Our target is a single-stranded DNA-binding protein from Mobilicoccus, one of a family that coats and protects exposed DNA strands. The site combines strands, helices and loops, with hydrophobic patches bordered by charged residues.

Here is the target's sequence: MNETYVTLRGNATEDPRIRTTGKGEAMITLRVASTRFRYDQEQHSYAEGPTNFVTVVAYRNLARHVATSVRKGDAVIVYGELQVDQWERDGRKGTSVEIKATTMGHDLHRGVSSFTRASQFEARRPPAPSVPAGSQVVDPARAETDEYVVAGA

And here is our starting design, a 69-residue minibinder: MEELRKKAERLAKRLRKELPGHTVPLKELNGRVVIFVDDKKGELVKLYIVEEDYIKELDWDKGESRIIQ

A model of the two together, with the target as the first chain:
């Protein structure tokens, strides 16, 4: 079809805003500033050029992961579908530039980050107990040693 | 990390009292403690990100977030 996909590098200007769609799906918006740098022949160095401000939208699991991972100021790289909306409000006109994110991550050229697999994020149960559930106190240190008084046998 | 875990456990205990029927597991992720609040259907409705200086609440039911202590 005629979808336009883009890659954007920039910095989050604020923490992700949490939203929920009309159908109850998790959603975020993230405001990203993308500043271009241009070589300045006179100074033999790179200088700031123009800045684009783009709203990034993400849904469902991507929204939850972004909301947990990305903070104001973080350098990000975003891949997704470009959406450009014309609007008018109270006699004022404007253009909104949005990206419906397919994916997003920290821009590791610009910094370091820590990673948690989605499966680890989504796996929220304590380790299986070795005794009937009604009497169990979970001890993470013991889950890995295999040494217990055998209670669940 | 122990301080964060204690802070998170106090909040989780309160949440379990206030939200009967919800499940409130905790996970240590990337030097933080994250509190999940799942509803009776198993849907994630809230997250709390517990850090040294603050707790951030992400409320998917209301579609908003805020800083709490």
């Amino acid at each position: 079809m005629n979808e336009t996909y883009v890659t954007l590098r920039g910095n989050a200007t604020e923490d992700p805003r949490i939203r929920t769609t009309g159908k109850g799906e998790a959603m975020i918006t993230l405001r990203v500033a993308s500043t271009r740098f241009r070589y300045d022949q006179e100074q033999h160095s790179y200088a700031e050029g123009p800045t684009n401000f783009v709203t990034v939208v993400a849904y469902r699991n991507l929204a939850r992961h972004v909301a947990t991972s990305v903070r104001k100021g973080d350098a990000v790289i975003v891949y997704g579908e470009l959406q450009v909306d014309q609007w008018e409000r109270d006699g004022r006109k404007g253009t909104s530039v949005e990206i419906k994110a397919t994916t997003m991550g920290h821009d590791l050229h610009r910094g370091v980050s820590s990673f948690t697999r989605a499966s680890q994020f989504e796996a929220r149960r304590p380790p299986a107990p070795s005794v009937p559930a009604g009497s169990q106190v979970v001890d993470p240190a013991r889950a890995e040693t295999d040494e217990y008084v055998v209670a669940g046998a | 990390m122990e301080e964060l875990r204690k802070k998170a456990e106090r909040l989780a205990k309160r949440l379990r009292k206030e939200l009967p029927g919800h499940t409130v597991p905790l996970k240590e992720l990337n030097g933080r403690v994250v509190i999940f609040v799942d509803d009776k259907k198993g849907e994630l409705v809230k997250l709390y990100i517990v850090e040294e200086d603050y707790i951030k609440e992400l409320d998917w039911d209301k579609g908003e977030s805020r800083i709490i202590q």

Every structure and outcome here is predicted by a model, and none is measured. At the outset, the binder's Trp60 lies among the target's Ile18, Ala26, Ile28, Arg64 and Ala67, while the binder's Leu29, Phe36 and Leu47 gather around the target's Phe121. Each step makes substitutions in the best binder so far, which I call the reference.

In step one, the leucine 44 to tryptophan variant is predicted to bind less tightly than the reference. Leu44, in a binder loop, rests against the target's Arg64. The larger ring may be hard to accommodate, but the variant has no reliable pose to confirm that.

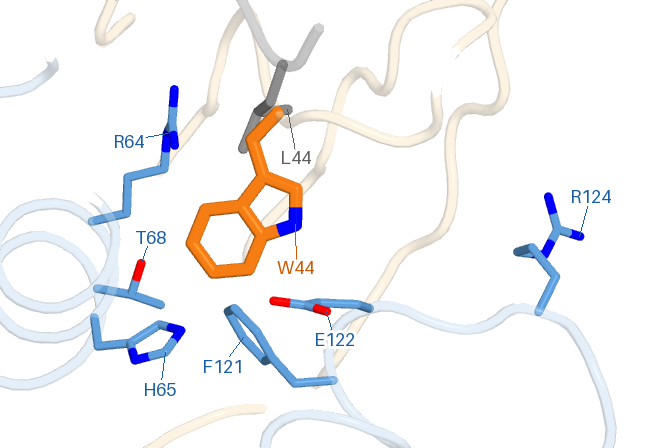
Leucine 44 to tryptophan, with the old side chain gray, the new one orange, and target residues including Arg64 and Phe121 blue. Dashes in these pictures mark polar contacts in a single prediction; the text goes by what most predictions agree on, which may be fewer bonds.

Step two changes phenylalanine 36 to isoleucine, and predicted affinity slips. From the binder's second strand, Phe36 contacts the target's Phe121 and Arg124. The variant cannot be placed with confidence, though a flat ring plausibly suits those neighbours better than a short, branched chain.

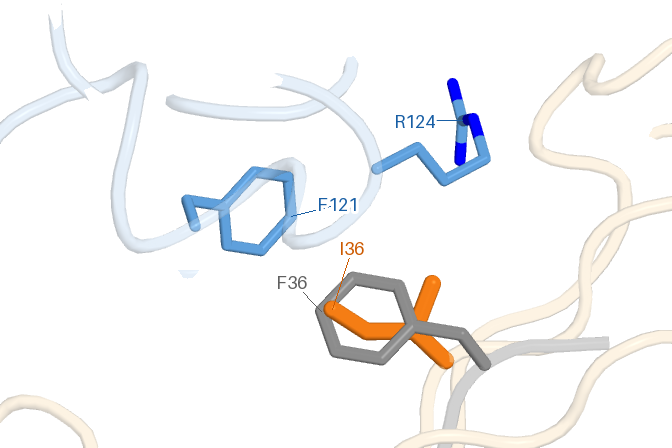
Phenylalanine 36 to isoleucine, beside the target's Phe121 and Arg124.

For step three, tryptophan 60 to phenylalanine, the computed direction of binding is downward. The binder's loop residue Trp60 covers the patch around the target's Ile18 and makes a backbone hydrogen bond to its Thr20. The new pose is uncertain, but a smaller ring probably covers less.

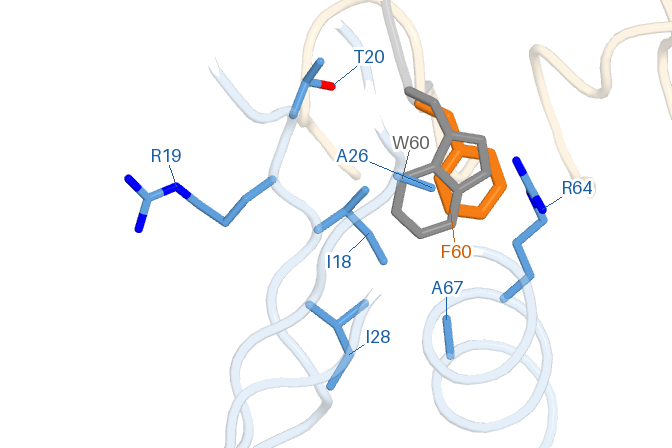
Tryptophan 60 to phenylalanine, among the target's Ile18, Ala26, Ile28 and Arg64.

Step four pairs leucine 44 to tryptophan with glutamate 64 to tryptophan, and the modelled complex is less tight. The binder's Glu64, on its fifth strand, only grazes the target's Ile18, while Leu44 meets the target's Arg64. No dependable pose emerges, and the added ring does not rescue Trp44.

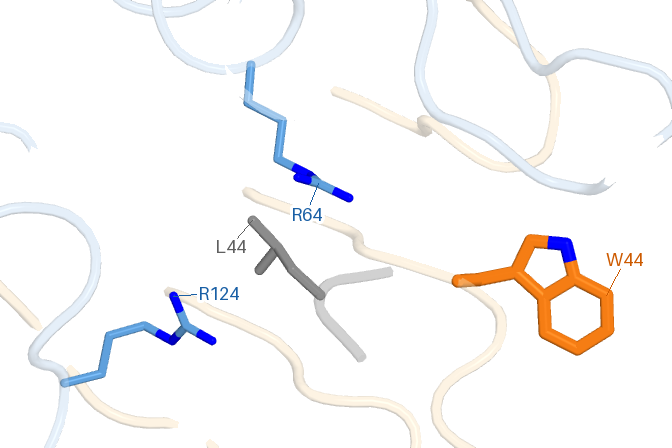
Leucine 44 to tryptophan, laid onto the earlier design's pose near the target's Arg64 and Arg124.

Step five makes threonine 23 to tyrosine and aspartate 61 to arginine, and predicted affinity climbs. Neither old residue holds a steady contact. Now Tyr23, on the binder's first strand, lies against the target's Arg124, Arg125 and Pro126, and Arg61, in a binder loop, brushes the target's Thr20. The binder's Gly63 also gains a backbone hydrogen bond to that threonine. Either the ring's reach or a better-seated loop could be responsible, and both substitutions enter the reference.

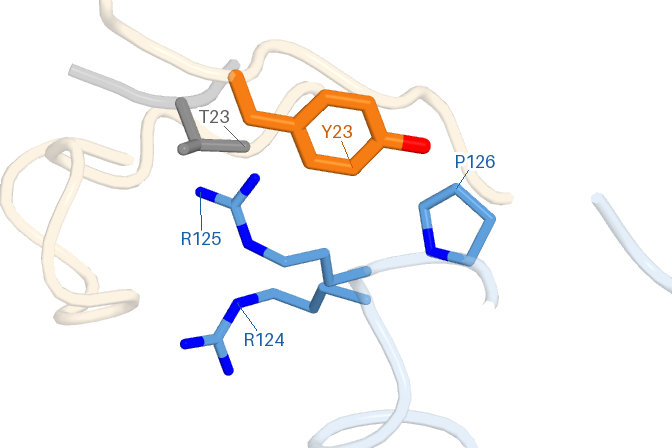
Threonine 23 to tyrosine, with the target's Arg124, Arg125 and Pro126.

With step six, proline 25 to alanine plus tryptophan 60 to phenylalanine, expected binding heads sharply downward. Pro25, on the binder's first strand, leans on the target's Arg124, so separate contact areas are trimmed together. Without a trustworthy pose, we cannot see what gives way.

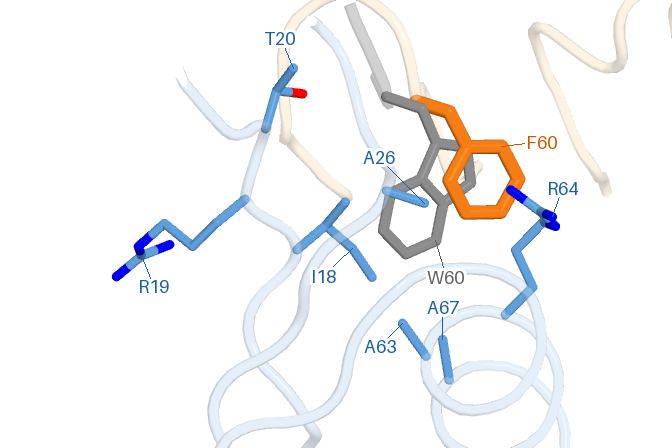
Tryptophan 60 to phenylalanine, near the target's Ile18, Thr20 and Arg64.

Step seven takes tryptophan 60 to phenylalanine alone, and the variant is predicted to bind far less tightly. Its placement is again unresolved. Shrinking the ring over the target's Ile18 patch is therefore enough for a large loss, even with the binder's Pro25 intact.

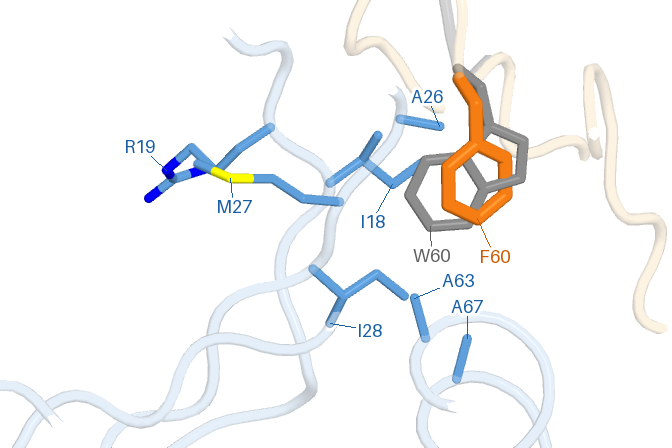
Tryptophan 60 to phenylalanine, with the target's Ile18, Ala26, Ile28 and Ala67.

Step eight changes valine 34 to phenylalanine, and computed affinity rises. On the binder's second strand, Val34 scarcely reaches the target's Thr68, whereas Phe34 presses against both that residue and the target's Phe121. The pose shifts, and the binder's Asn30 gains a hydrogen bond to the backbone of the target's Phe115. The ring likely fills space that valine leaves empty, and Phe34 joins the reference.

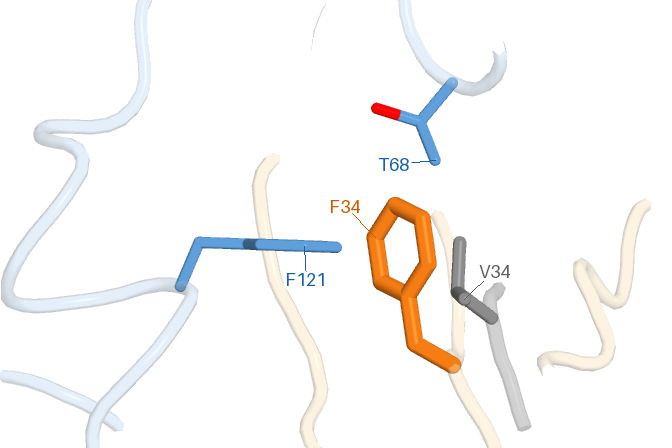
Valine 34 to phenylalanine, beside the target's Thr68 and Phe121.

For step nine, arginine 16 to glutamate with tryptophan 60 to phenylalanine, predicted binding moves steeply down. Position 16, in the binder's helix, has no lasting contact with either charge. Phe60 keeps the target's Ile18 and Arg64 but loses its Ala26, Ile28, Ala67 and Thr20, making the smaller ring the likelier cause.

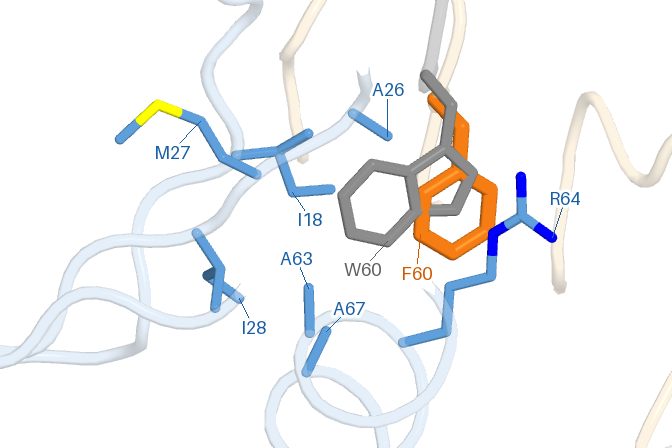
Tryptophan 60 to phenylalanine, amid the target's Ile18, Ile28, Arg64 and Ala67.

Step ten combines arginine 16 to methionine with phenylalanine 34 to tryptophan, and the modelled complex is much weaker. Met16 just skims the target's Val150 and Gly152. Trp34 retains the target's Thr68 and Phe121, but the binder's Arg32 loses its hydrogen bond to the former and its Leu29 loses touch with the latter. Perhaps the larger ring crowds its neighbours.

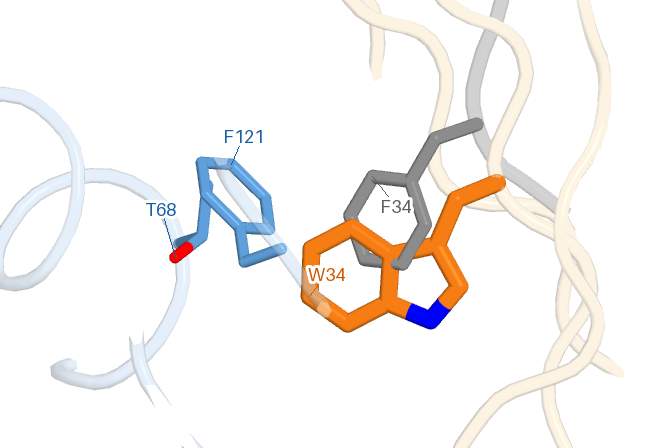
Phenylalanine 34 to tryptophan, beside the target's Thr68 and Phe121.

Step eleven makes glutamate 51 to phenylalanine and arginine 61 to valine, and predicted affinity falls a long way. Both sit in binder loops. Glu51's salt bridge with the target's Arg71 becomes a glancing contact, Val61 loses the light touch on the target's Thr20, and the pose moves. The missing charge pair is a reasonable suspect, though neither substitution is isolated.

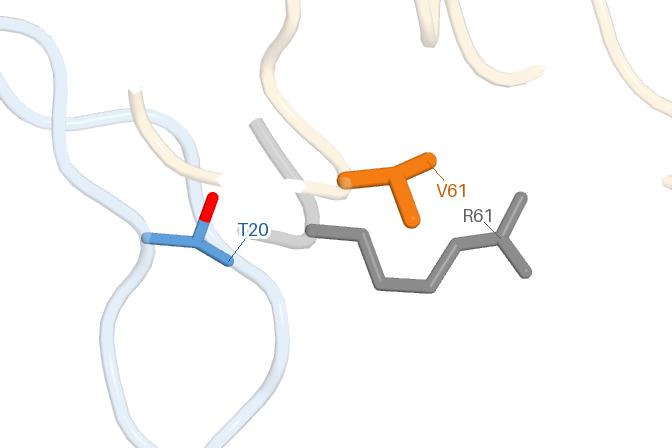
Arginine 61 to valine, near the target's Thr20.

At step twelve, leucine 58 to isoleucine, the computed direction of binding is strongly downward. Leu58, on the binder's fourth strand, touches the target's Ile18 and Ala67. Isoleucine keeps only the first, and the binder shifts. These side chains are isomers, so the position of the branch seems to matter.

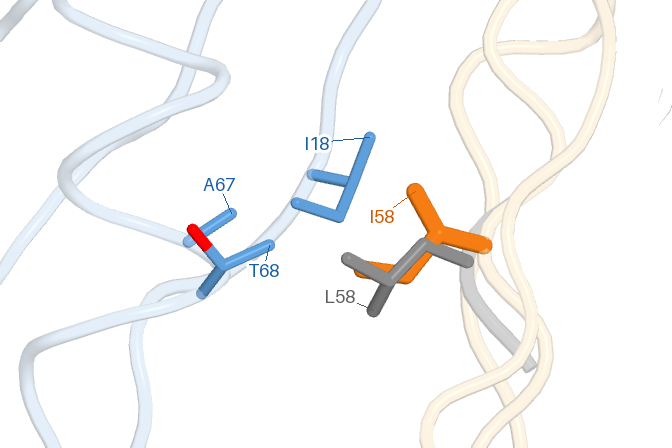
Leucine 58 to isoleucine, with the target's Ile18, Ala67 and Thr68.

In step thirteen, the variant with lysine 27 to tyrosine and leucine 44 to glutamate is expected to bind far less tightly. Lys27, on the binder's first strand, hydrogen bonds to the target's backbone at Gln120 and Ala123, while Tyr27 rests on its Phe121 instead. Glu44 trades packing against the target's Arg124 for salt bridges to that residue and its Arg64. The pose shifts, and the new charge pairs apparently cannot offset what is lost.

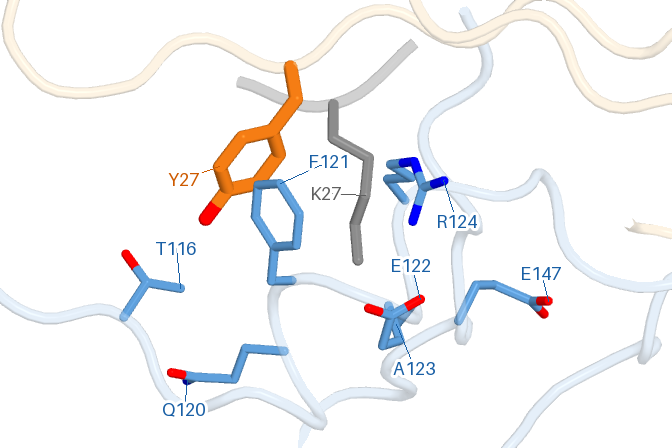
Lysine 27 to tyrosine, near the target's Gln120, Phe121 and Ala123.

Step fourteen brings lysine 13 to isoleucine and aspartate 59 to leucine, and modelled affinity drops steeply. Lys13, in the binder's helix, has no stable target contact, and Asp59, on its fourth strand, merely brushes the target's Ile18. The variant has no credible pose, and the contacts do not explain the loss.

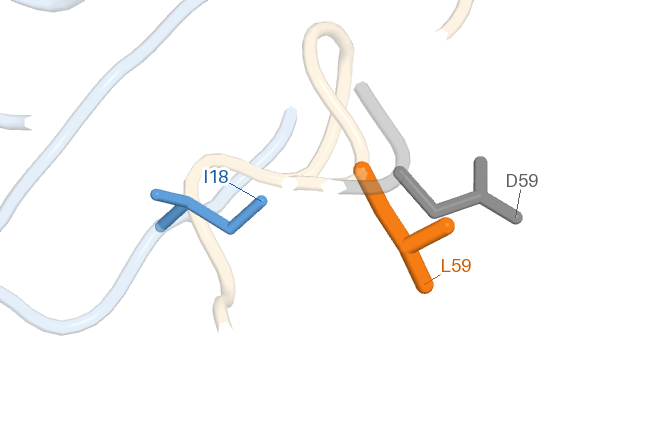
Aspartate 59 to leucine, laid onto the earlier design's pose beside the target's Ile18.

For step fifteen, arginine 16 to valine with proline 25 to alanine, predicted binding turns upward. Where Arg16 has no steady partner, Val16 sits against Val150 in the target's C-terminal tail. Ala25 gives up proline's packing and only lightly touches the target's Arg124 and Tyr148. The hydrophobic pairing may help, as may relieving a strand of proline. We cannot separate them, and both go into the reference.

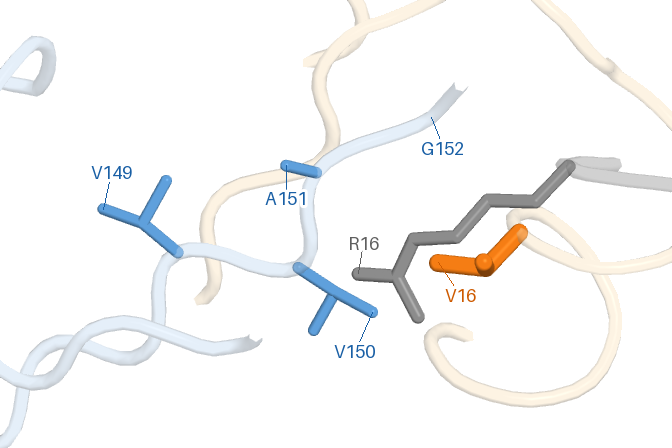
Arginine 16 to valine, with the target's Val149, Val150, Ala151 and Gly152.

Step sixteen applies tryptophan 60 to phenylalanine to this reference, and the computed complex is less tight. Phe60 holds the target's Ile18, Ala26 and Arg64 but releases its Ile28, Ala67 and Thr20. The effect seems to spread, since the binder's Val16, Leu26 and Lys27 lose contacts with the target's tail.

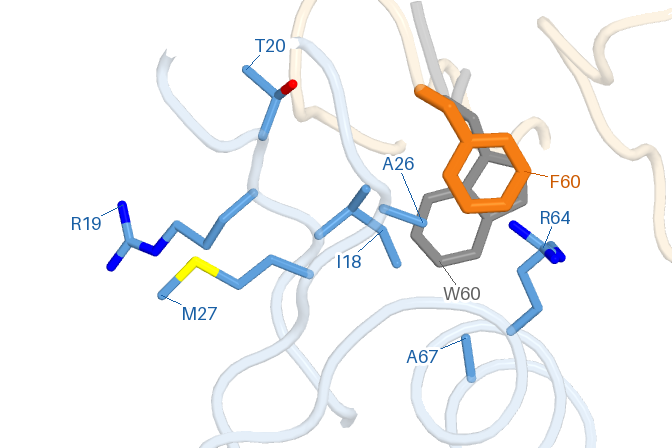
Tryptophan 60 to phenylalanine, beside the target's Ile18, Thr20, Ala26 and Arg64.

Step seventeen joins lysine 56 to arginine with tryptophan 60 to phenylalanine, and predicted affinity plunges. On the binder's fourth strand, Arg56 preserves the salt bridge to the target's Asp15 but approaches its positive Arg71, which loses its bridge to the binder's Glu51. Phe60 packs only against the target's Arg64. Repulsion may compound the poorer packing.

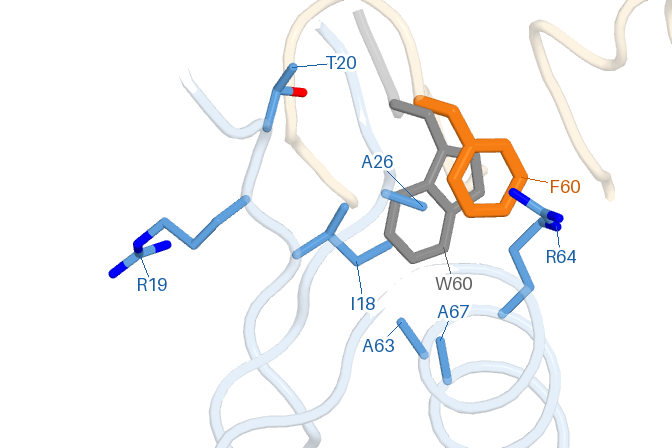
Tryptophan 60 to phenylalanine, near the target's Thr20, Ala63 and Arg64.

With step eighteen, leucine 44 to tryptophan plus tryptophan 60 to phenylalanine, expected binding goes far down. Trp44 extends beyond the target's Arg124 to its Arg64, Phe121 and Glu122. Yet Phe60 covers less of its patch, the pose moves, and contacts with the target's tail disappear. Local gains evidently need not improve the whole.

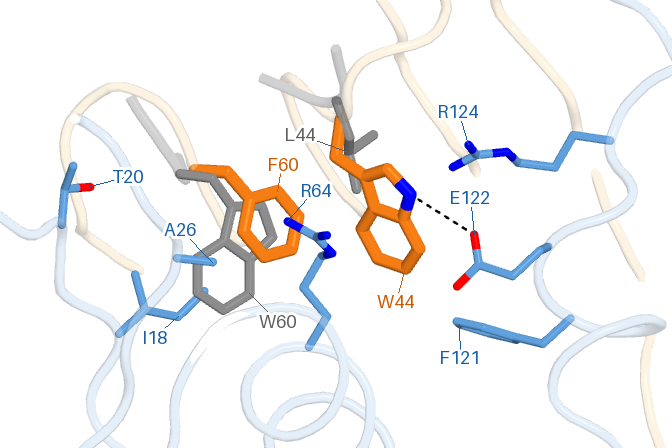
Tryptophan 60 to phenylalanine and leucine 44 to tryptophan, with the target's Ile18, Arg64, Phe121 and Glu122.

In step nineteen, the variant with phenylalanine 36 to isoleucine and leucine 44 to tryptophan is predicted to bind less tightly. Both positions leave the target's Arg124: Ile36 meets its Phe121, Glu122 and Ala123, and Trp44 its Arg60, Asn61 and Arg64. The binder shifts, and its Lys27 and Asn30 lose hydrogen bonds to the target's backbone, which may account for the decline.

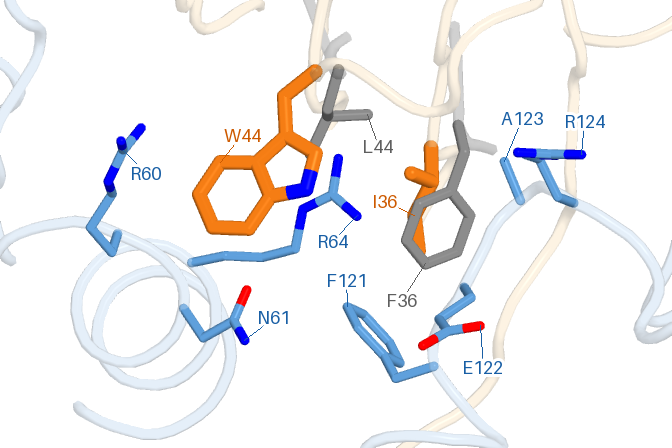
Phenylalanine 36 to isoleucine and leucine 44 to tryptophan, with the target's Arg60, Arg64, Phe121 and Arg124.

The best design is therefore the one from step fifteen, predicted to bind far better than the start. It carries Val16, Tyr23, Ala25, Phe34 and Arg61.

Here is its sequence: MEELRKKAERLAKRLVKELPGHYVALKELNGRVFIFVDDKKGELVKLYIVEEDYIKELDWRKGESRIIQ

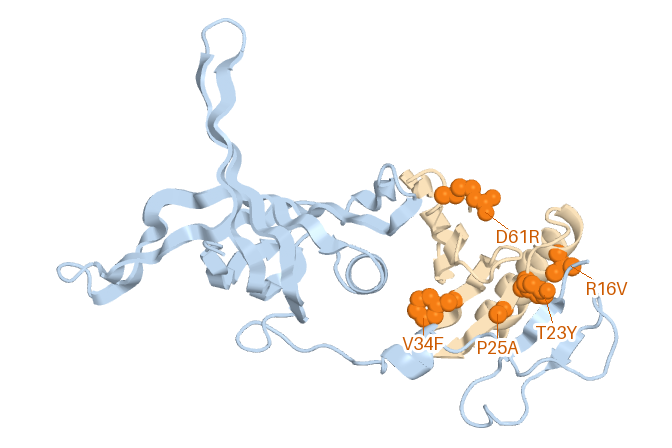
The whole final complex, with the target pale blue, the binder pale orange, and side chains that differ from the start as orange spheres.

So what does this target want? The predictions favor tryptophan at binder position 60 and leucine at 58, over the target's Ile18 patch. Around the target's Phe121, they favor phenylalanines at binder positions 34 and 36, supported by leucines at 29 and 47.

They also favor keeping the polar border. The binder's Asp38, Glu51 and Lys56 pair with the target's Arg124, Arg71 and Asp15 respectively, and the binder's Lys27 and Asn30 hydrogen bond to the target's backbone. In the confidently modelled final interface, the binder's first strand pairs backbone to backbone with the target's tail, from Asp146 to Gly152. There the favored binder has a small alanine at 25, Val16 against the target's Val150, and Tyr23 now against the target's Ala151.

The predictions argue against shrinking the binder's Trp60, putting isoleucine at 36 or 58, or putting tryptophan at 44. Less certainly, because these come only in paired substitutions, they disfavor tryptophan at 34 and the removal of the binder's Lys27 or Glu51. Added bulk seems to pay where it fills a gap and leaves the main anchors in place.